# Fitting a nanobody to dynein light chain roadblock

One face of dynein light chain roadblock is formed by β-strands bordered by loops, and this is the surface our nanobody covers. All structures and binding effects here come from computation, not from measurement.

Target sequence: MAEVEERIARIKNHKGVKGLLIVDENGKFLRSTMSSSGNDTAPKQYAQKVTELAKKARSVVRDIDPLNDLTFFRVRSKRQEIMVAPDKNLFLIVIQQPQEDNE

Starting nanobody: QVQLVESGGALVQPGGSLRLSCAASGFTYKILLVRWYRQAPGKEREWVAGMLSIGGQTSYEDSVKGRFTISRDDARNTVYLQMNSLKPEDTAVYYCNVLSLGEYWGQGTQVTVSS

Folding the sequences together gives this model.
């Protein structure tokens, strides 16, 4: 459908990005633009696991300094990079290829 | 209510520079992705540049790479496109595009490069 093709085109207009996820505090999808990745049906696993990690990271930041708050974190692995930003009751999640020019 | 207002379009000579602005207001949730598109008369709208709000990664269409720079001022909630070494081929209406929970477009600003 045109709606799906439009979402795919949006991702291709930002090179290196494999997926964009917007999830609530329970890891439920509000938007998901995961590119096809072969046999991987992983958007649900990303949402659940990344939400758990984001909540912990936010808790750590707030526990160390109650006047502070988490704004952003990045997890780089061998095959991908996951970036997370809290926004009110949501988490914004970007999954992308590791940066080659980030030296 | 969500609003995107572009400004800065003008008539300039080849080799000149312009800075386009896109003022964003009324967003309930953070902006995830900001992009600039352009549309020349009789042509399809084409992507020019993009920036992820988290991480700040930028990307550019090949014909503008090295000449155009996308940037953002979080305090003013404004996105910029710095355009240097302008060519007649850059003549177009430039549109600001924002992805949040929804996708939003500005009204466009005209850039004309001619001698």
């Amino acid at each position: 459908m045109a709606e799906v093709e439009e979402r795919i085109a949006r991702i291709k207009n930002h090179k290196g990005v494999k997926g964009l996820l917007i999830v609530d505090e329970n890891g439920k999808f509000l938007r998901s633009t995961m590119s096809s990745s072969g046999n991987d049906t992983a958007p649900k696993q990303y949402a659940q696991k990344v939400t758990e990690l984001a909540k912990k990271a936010r808790s750590v930041v707030r526990d160390i300094d109650p006047l502070n708050d988490l704004t952003f974190f990045r997890v780089r692995s061998k095959r991908q990079e996951i970036m997370v930003a809290p926004d009110k009751n949501l988490f914004l999640i970007v999954i992308q290829q590791p940066q080659e020019d980030n030296e | 209510q969500v609003q995107l207002v572009e400004s800065g379009g003008a008539l300039v000579q080849p080799g000149g520079s312009l800075r386009l602005s896109c003022a964003a207001s009324g967003f309930t949730y953070k902006i995830l992705l900001v992009r600039w598109y352009r549309q020349a008369p009789g042509k399809e709208r084409e992507w020019v540049a993009g920036m992820l709000s988290i991480g700040g990664q930028t990307s550019y269409e090949d014909s503008v790479k090295g000449r155009f720079t996308i940037s953002r001022d979080d305090a003013r909630n404004t996105v910029y496109l710095q355009m240097n070494s302008l060519k007649p081929e850059d003549t177009a209406v430039y549109y600001c595009n924002v992805l949040s929970l929804g996708e939003y477009w500005g009204q466009g600003t005209q850039v004309t490069v001619s001698s």

Residues are numbered sequentially along each chain, not by an antibody scheme. Every change is in the nanobody. Each variant is compared with the template, the best design so far, and its changes are kept only if it takes over that role.

## The CDR1 and CDR2 loops

What do Y29H in CDR1 and L52I in CDR2 do together? The starting nanobody cannot be placed reliably on the target, so the old residues have no known partners. The variant outperforms it in silico and becomes the template. H29 hydrogen-bonds to target D87 and rests against L90, while I52 meets target H14, V17 and V94. A polar ring suits the acid and a branched hydrocarbon suits the valines, though neither change can claim the gain alone.

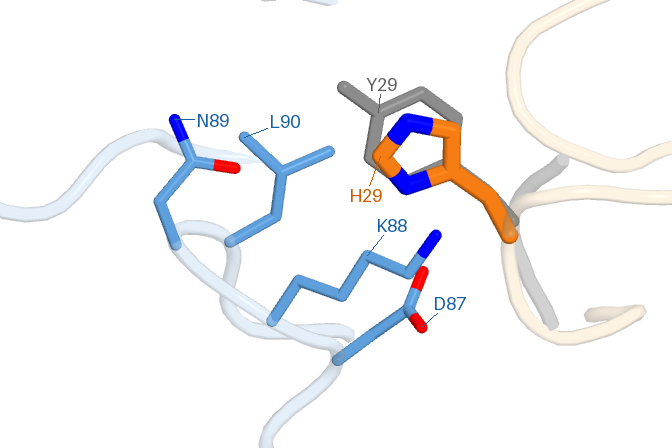
Y29H near target D87 and L90, with the old side chain gray, the new one orange and target residues blue. Dashes in these pictures mark polar contacts in a single prediction; the description keeps to bonds found in a majority of the models.

How does G55S fare in CDR2, where glycine only grazes target R74 and M83? It is predicted to be harmless but no help, and the template stays. Serine leans on M83, but the binder's Q57 loses a hydrogen bond to target H14, so the effects may cancel.

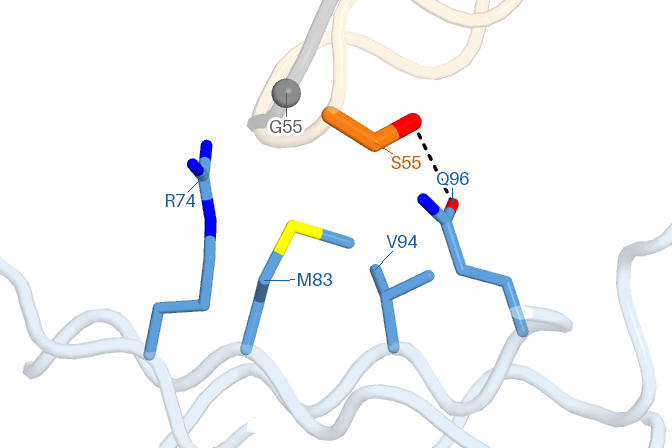
G55S beside target R74 and M83.

What about S59K, replacing a CDR2 serine that touches target H14 and hydrogen-bonds to the backbone of N13? It is predicted to impair binding severely, leaving no dependable pose. A long lysine probably cannot make the same close bond, and its charge may sit badly near target K15.

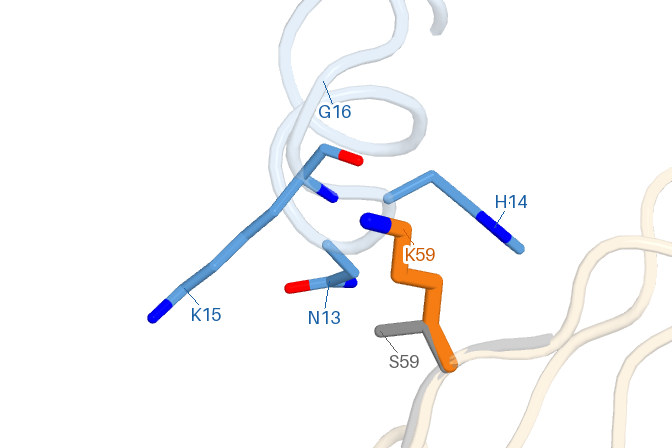
S59K laid onto the template's pose, beside target N13, H14 and K15.

## Around the strands and the K88 loop

What happens when L32F in CDR1 is paired with S100E in CDR3? L32 lies against target L20, I22 and L92, while S100 just brushes I22 and R31. The variant is a poorer predicted binder and cannot be docked with confidence. The ring may crowd the hydrophobic patch, or the new acid may sit too near it.

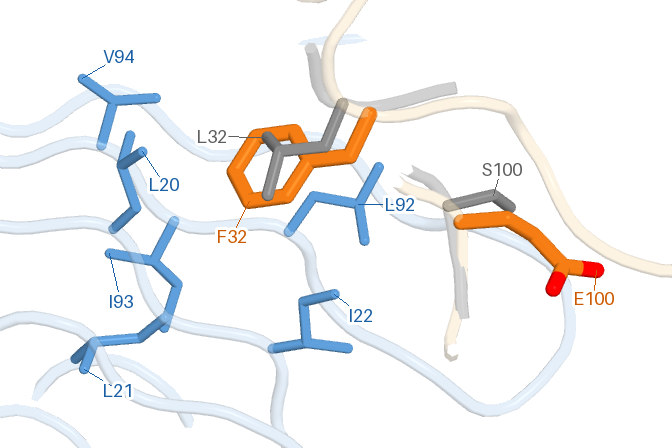
L32F and S100E, with target L20, I22, L92 and V94.

Does T28M matter, given that this CDR1 threonine hydrogen-bonds to target K88 through its backbone? Predicted binding is essentially unchanged, so T28 stays. Methionine makes the same bond, which needs no particular side chain.

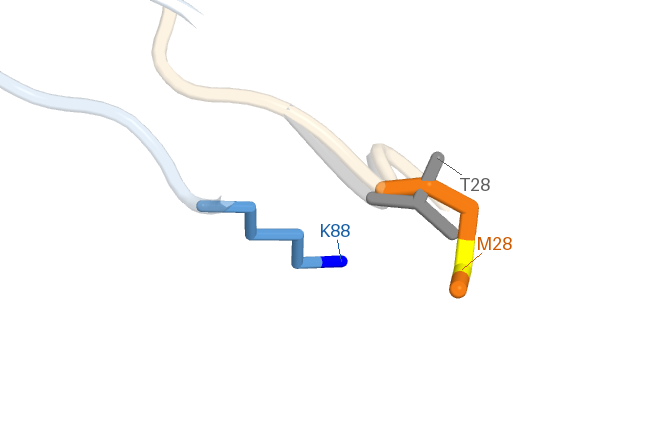
T28M next to target K88.

## CDR2 and its neighbors

What does G55A make of the glycine's faint contact with target R74 and M83? It is predicted to improve binding and joins the template. Alanine reaches target F72, and a methyl group plausibly suits that ring better than serine's polar tip does. The interface also shifts: some nonpolar contacts are traded, binder Q57 bonds to target Q96, and binder D62 forms a salt bridge with target K15.

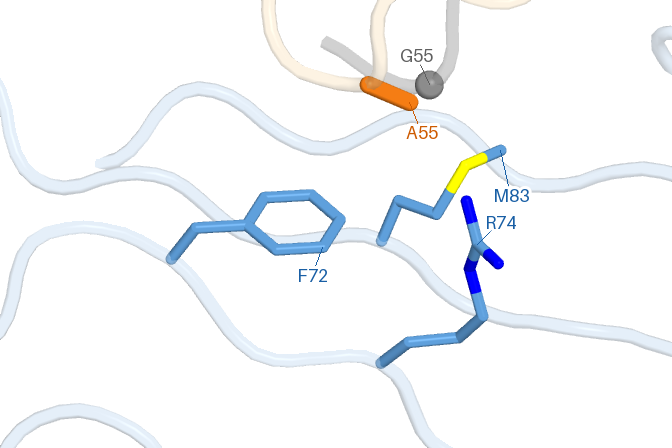
G55A among target F72, R74 and M83.

And Q57D, which puts an acid in place of the glutamine bonded to target Q96? This change is predicted to boost binding and is carried forward. Aspartate keeps the hydrogen bond and adds a salt bridge to target R74, which seems to outweigh the like charge of nearby E81. Binder L33 and R35 also settle against target H14.

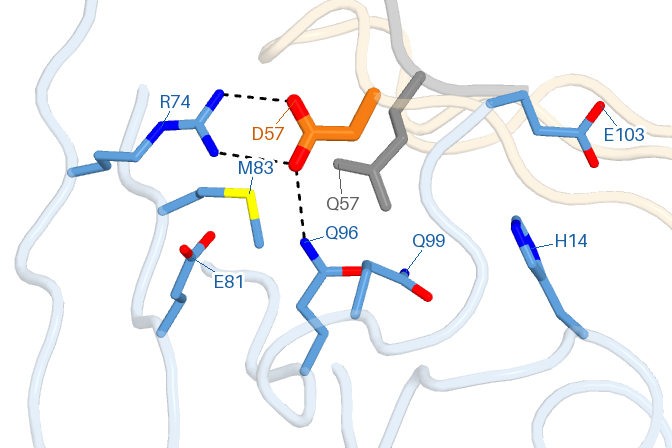
Q57D with target R74, E81 and Q96.

How do L33H, R35K and I52Y behave as a set? In CDR1, L33 touches target H14 and L20, and R35 touches H14, while I52 sits on target V17, M83 and V94. The variant underperforms badly in silico, with no trustworthy pose. Two aliphatic side chains become polar rings, a likely mismatch for this greasy surface, but the blame cannot be divided among the changes.

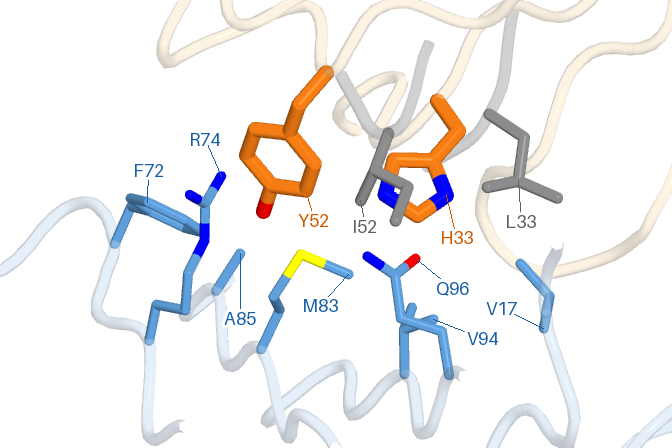
I52Y and L33H, with target V17, M83 and V94.

What comes of G50I, at a CDR2 glycine that scarcely reaches target H14? The result is a poorer predicted binder. Isoleucine does contact H14, but binder L33 loses its own contact there and W47 parts from target N13. The added bulk appears to displace its neighbors.

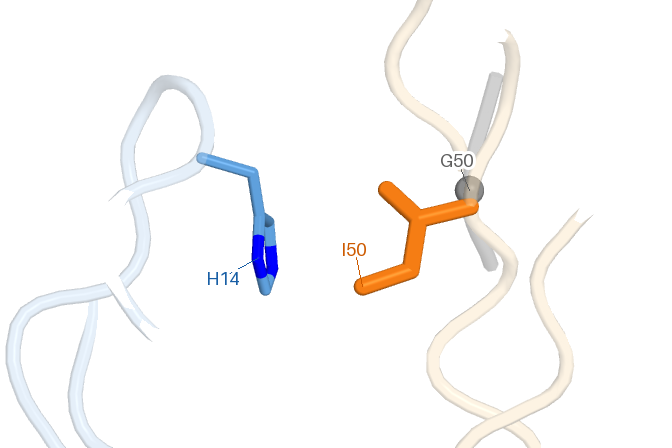
G50I beside target H14.

## The D87 loop and CDR3

What follows from H29G, removing the ring that lies against target D87 and hydrogen-bonds to it? Predicted binding diminishes sharply. Glycine hardly reaches D87, and binder L33 and R35 come away from target H14. The histidine probably anchors CDR1, and glycine's flexibility may loosen the loop further.

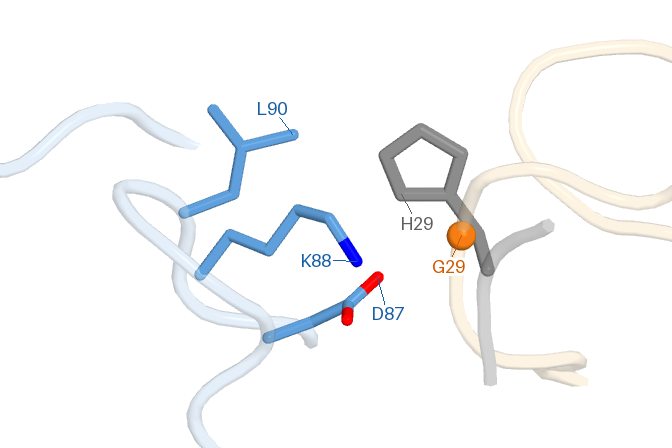
H29G near target D87, K88 and L90.

Where do L99I, L101I and G102R take CDR3? L99 touches target L20, L101 touches I22 and bonds to R31 through its backbone, and G102 skims R31. The trio outperforms the template in silico and replaces it. I99 keeps L20, I101 keeps the backbone bond but leaves I22, and R102 brings a like charge close to target R31. These contacts do not explain the gain.

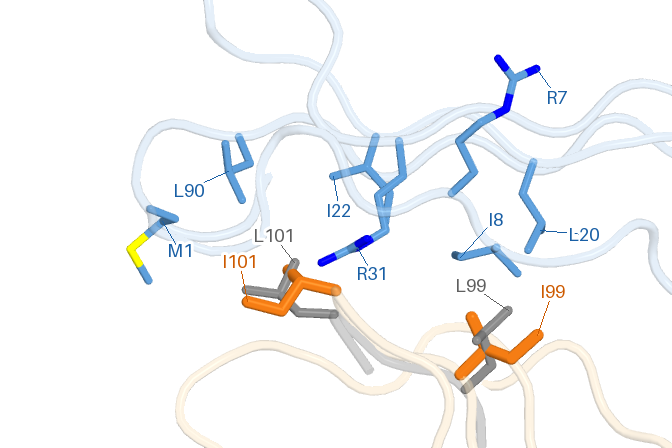
L101I and L99I, with target L20, I22 and R31.

## CDR1 and CDR2, between H14 and D87

How is L33Y received, where leucine spans target H14 and L20? It is predicted to be very harmful. Tyrosine hydrogen-bonds to H14 but gives up L20, and binder I52 loses target V17 and Q96. The larger ring likely pushes the surrounding residues out of position.

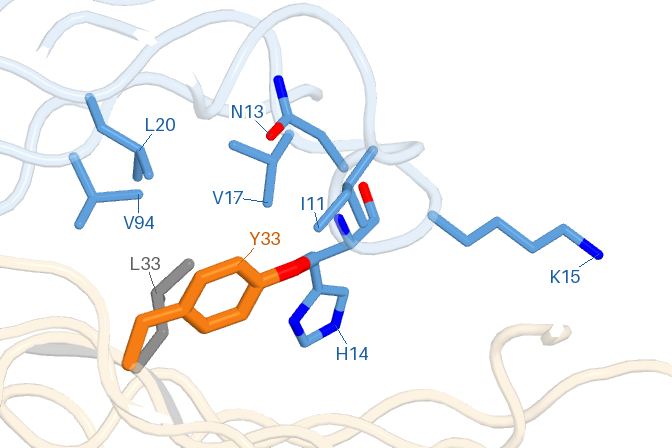
L33Y among target H14, V17 and L20.

What is the effect of combining H29Q, G50V and I101L? H29 bonds to target D87, G50 is barely within reach of H14, and I101 has its backbone bond to R31. The variant underperforms in silico. Q29 touches target L90 instead of D87, and L101 exchanges its bond for contact with target I22 and L30. V50 meets H14 as binder L33 lets go of it, echoing G50I. Any of these losses could contribute.

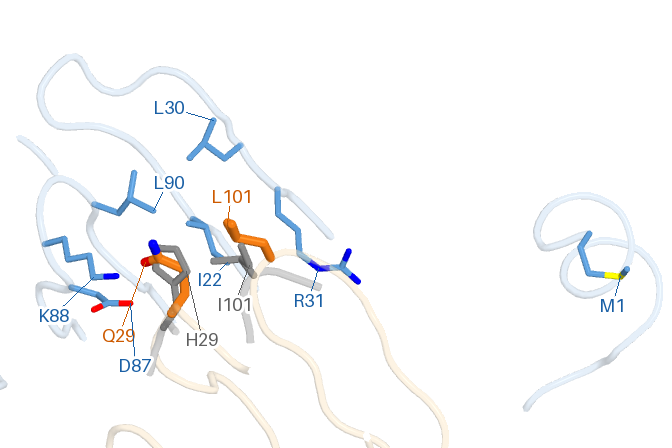
I101L and H29Q, with target I22, L30, D87 and L90.

What if K30L accompanies G50L? In CDR1, K30 hydrogen-bonds to the backbone of target P86 and holds D87 through its own backbone, while G50 lightly touches H14. The pair is predicted to impair binding. L30 keeps D87 and reaches target L92, but loses the P86 bond. L50 takes up H14, and binder L33 again loses it, which suggests crowding shares the blame.

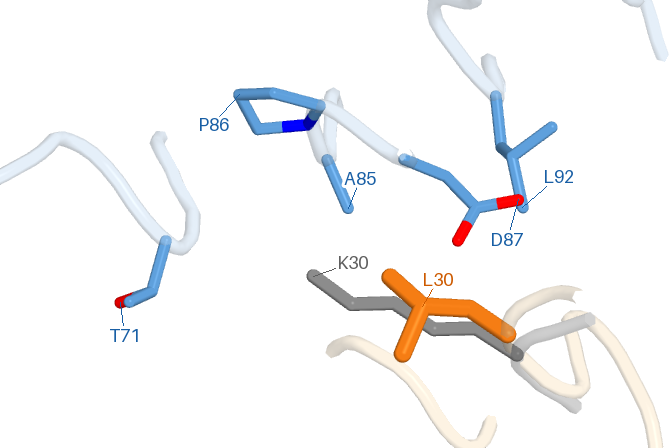
K30L beside target P86, D87 and L92.

Does the branch point matter in L33I, which swaps the leucine on target H14 and L20 for its isomer? The change is predicted to diminish binding. Isoleucine keeps L20 but trades H14 for V17. Binder L32 also slips off target L20, and S59 loses its bond to the backbone of target K15. Shape seems to count here as well as hydrophobicity.

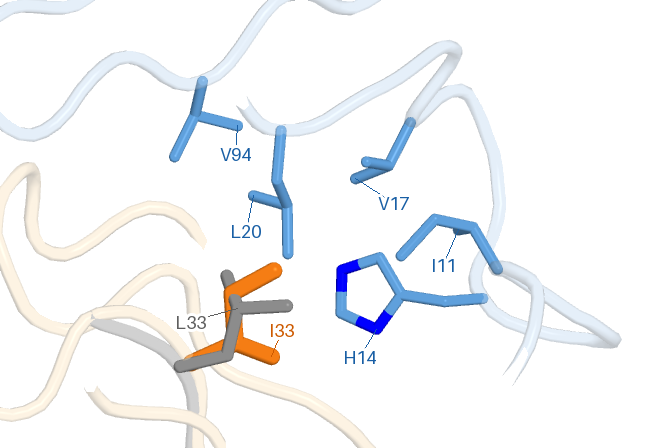
L33I with target H14, V17 and L20.

How do K30H, L32Y and S59Y play out? K30 bonds to target P86 and D87, L32 covers target L20, L92 and V94, and S59 bonds to the backbone of target K15. This is a much poorer predicted binder. H30 drops P86, Y32 leaves L20 and V94 for I22 and D87, and Y59 abandons K15 for G16 and Q96. The new hydrogen bonds to D87 and Q96 apparently cannot repay the lost fit, though no single change is isolated.

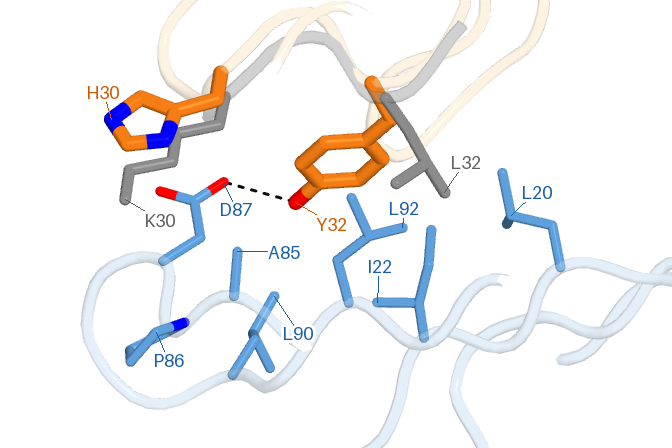
L32Y and K30H, with target L20, P86, D87 and L92.

What do I52F and D57S do to CDR2? I52 nestles among target V17, M83, V94 and Q96, while D57 pairs with R74 and bonds to Q96. The variant falls far short of the template in silico, and its placement becomes uncertain. Serine cannot form the salt bridge, and phenylalanine may be too large for the hollow, so either could be responsible.

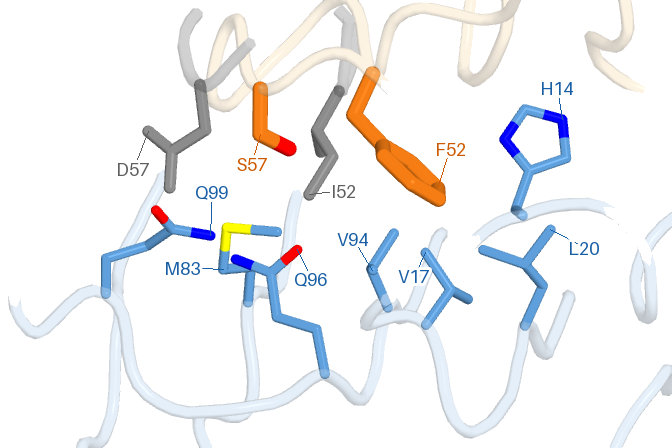
I52F and D57S, with target V17, M83, V94 and Q96.

## What this surface asks of a binder

The best design carries Y29H, L52I, G55A, Q57D, L99I, L101I and G102R. It is a far better predicted binder than the starting nanobody, although its modelled interface is only moderately confident.

Final nanobody: QVQLVESGGALVQPGGSLRLSCAASGFTHKILLVRWYRQAPGKEREWVAGMISIAGDTSYEDSVKGRFTISRDDARNTVYLQMNSLKPEDTAVYYCNVISIREYWGQGTQVTVSS

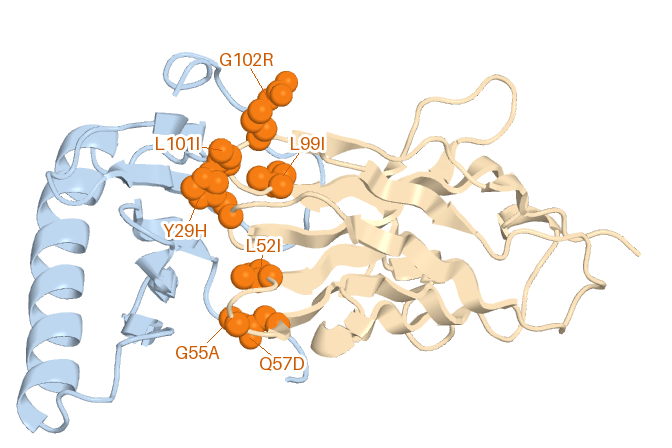
The final complex, with the target pale blue, the binder pale orange and side chains that differ from the start as orange spheres.

The predictions favor aliphatic side chains over the target's hydrophobic center. Binder L32, L33, I52 and I99 cover target V17, L20, M83, L92 and V94, while I54 and a small A55 meet target F72. Every variant with a ring at binder position 32, 33 or 52 fares worse, though only L33Y tests one alone.

Around that center, they favor well-matched polar partners: histidine at binder position 29 for target D87, lysine at 30 for the backbone of target P86, aspartate at 57 for target R74 and Q96, and a small serine at 59 for the backbone of target K15. The CDR3 changes help as a group, for unclear reasons.

The main thing to avoid is crowding the target's loop from N13 to K15. The predictions favor keeping glycine at binder position 50 and leucine at 33, and avoiding long or bulky residues at 59. A new contact there tends to come at the cost of those already in place.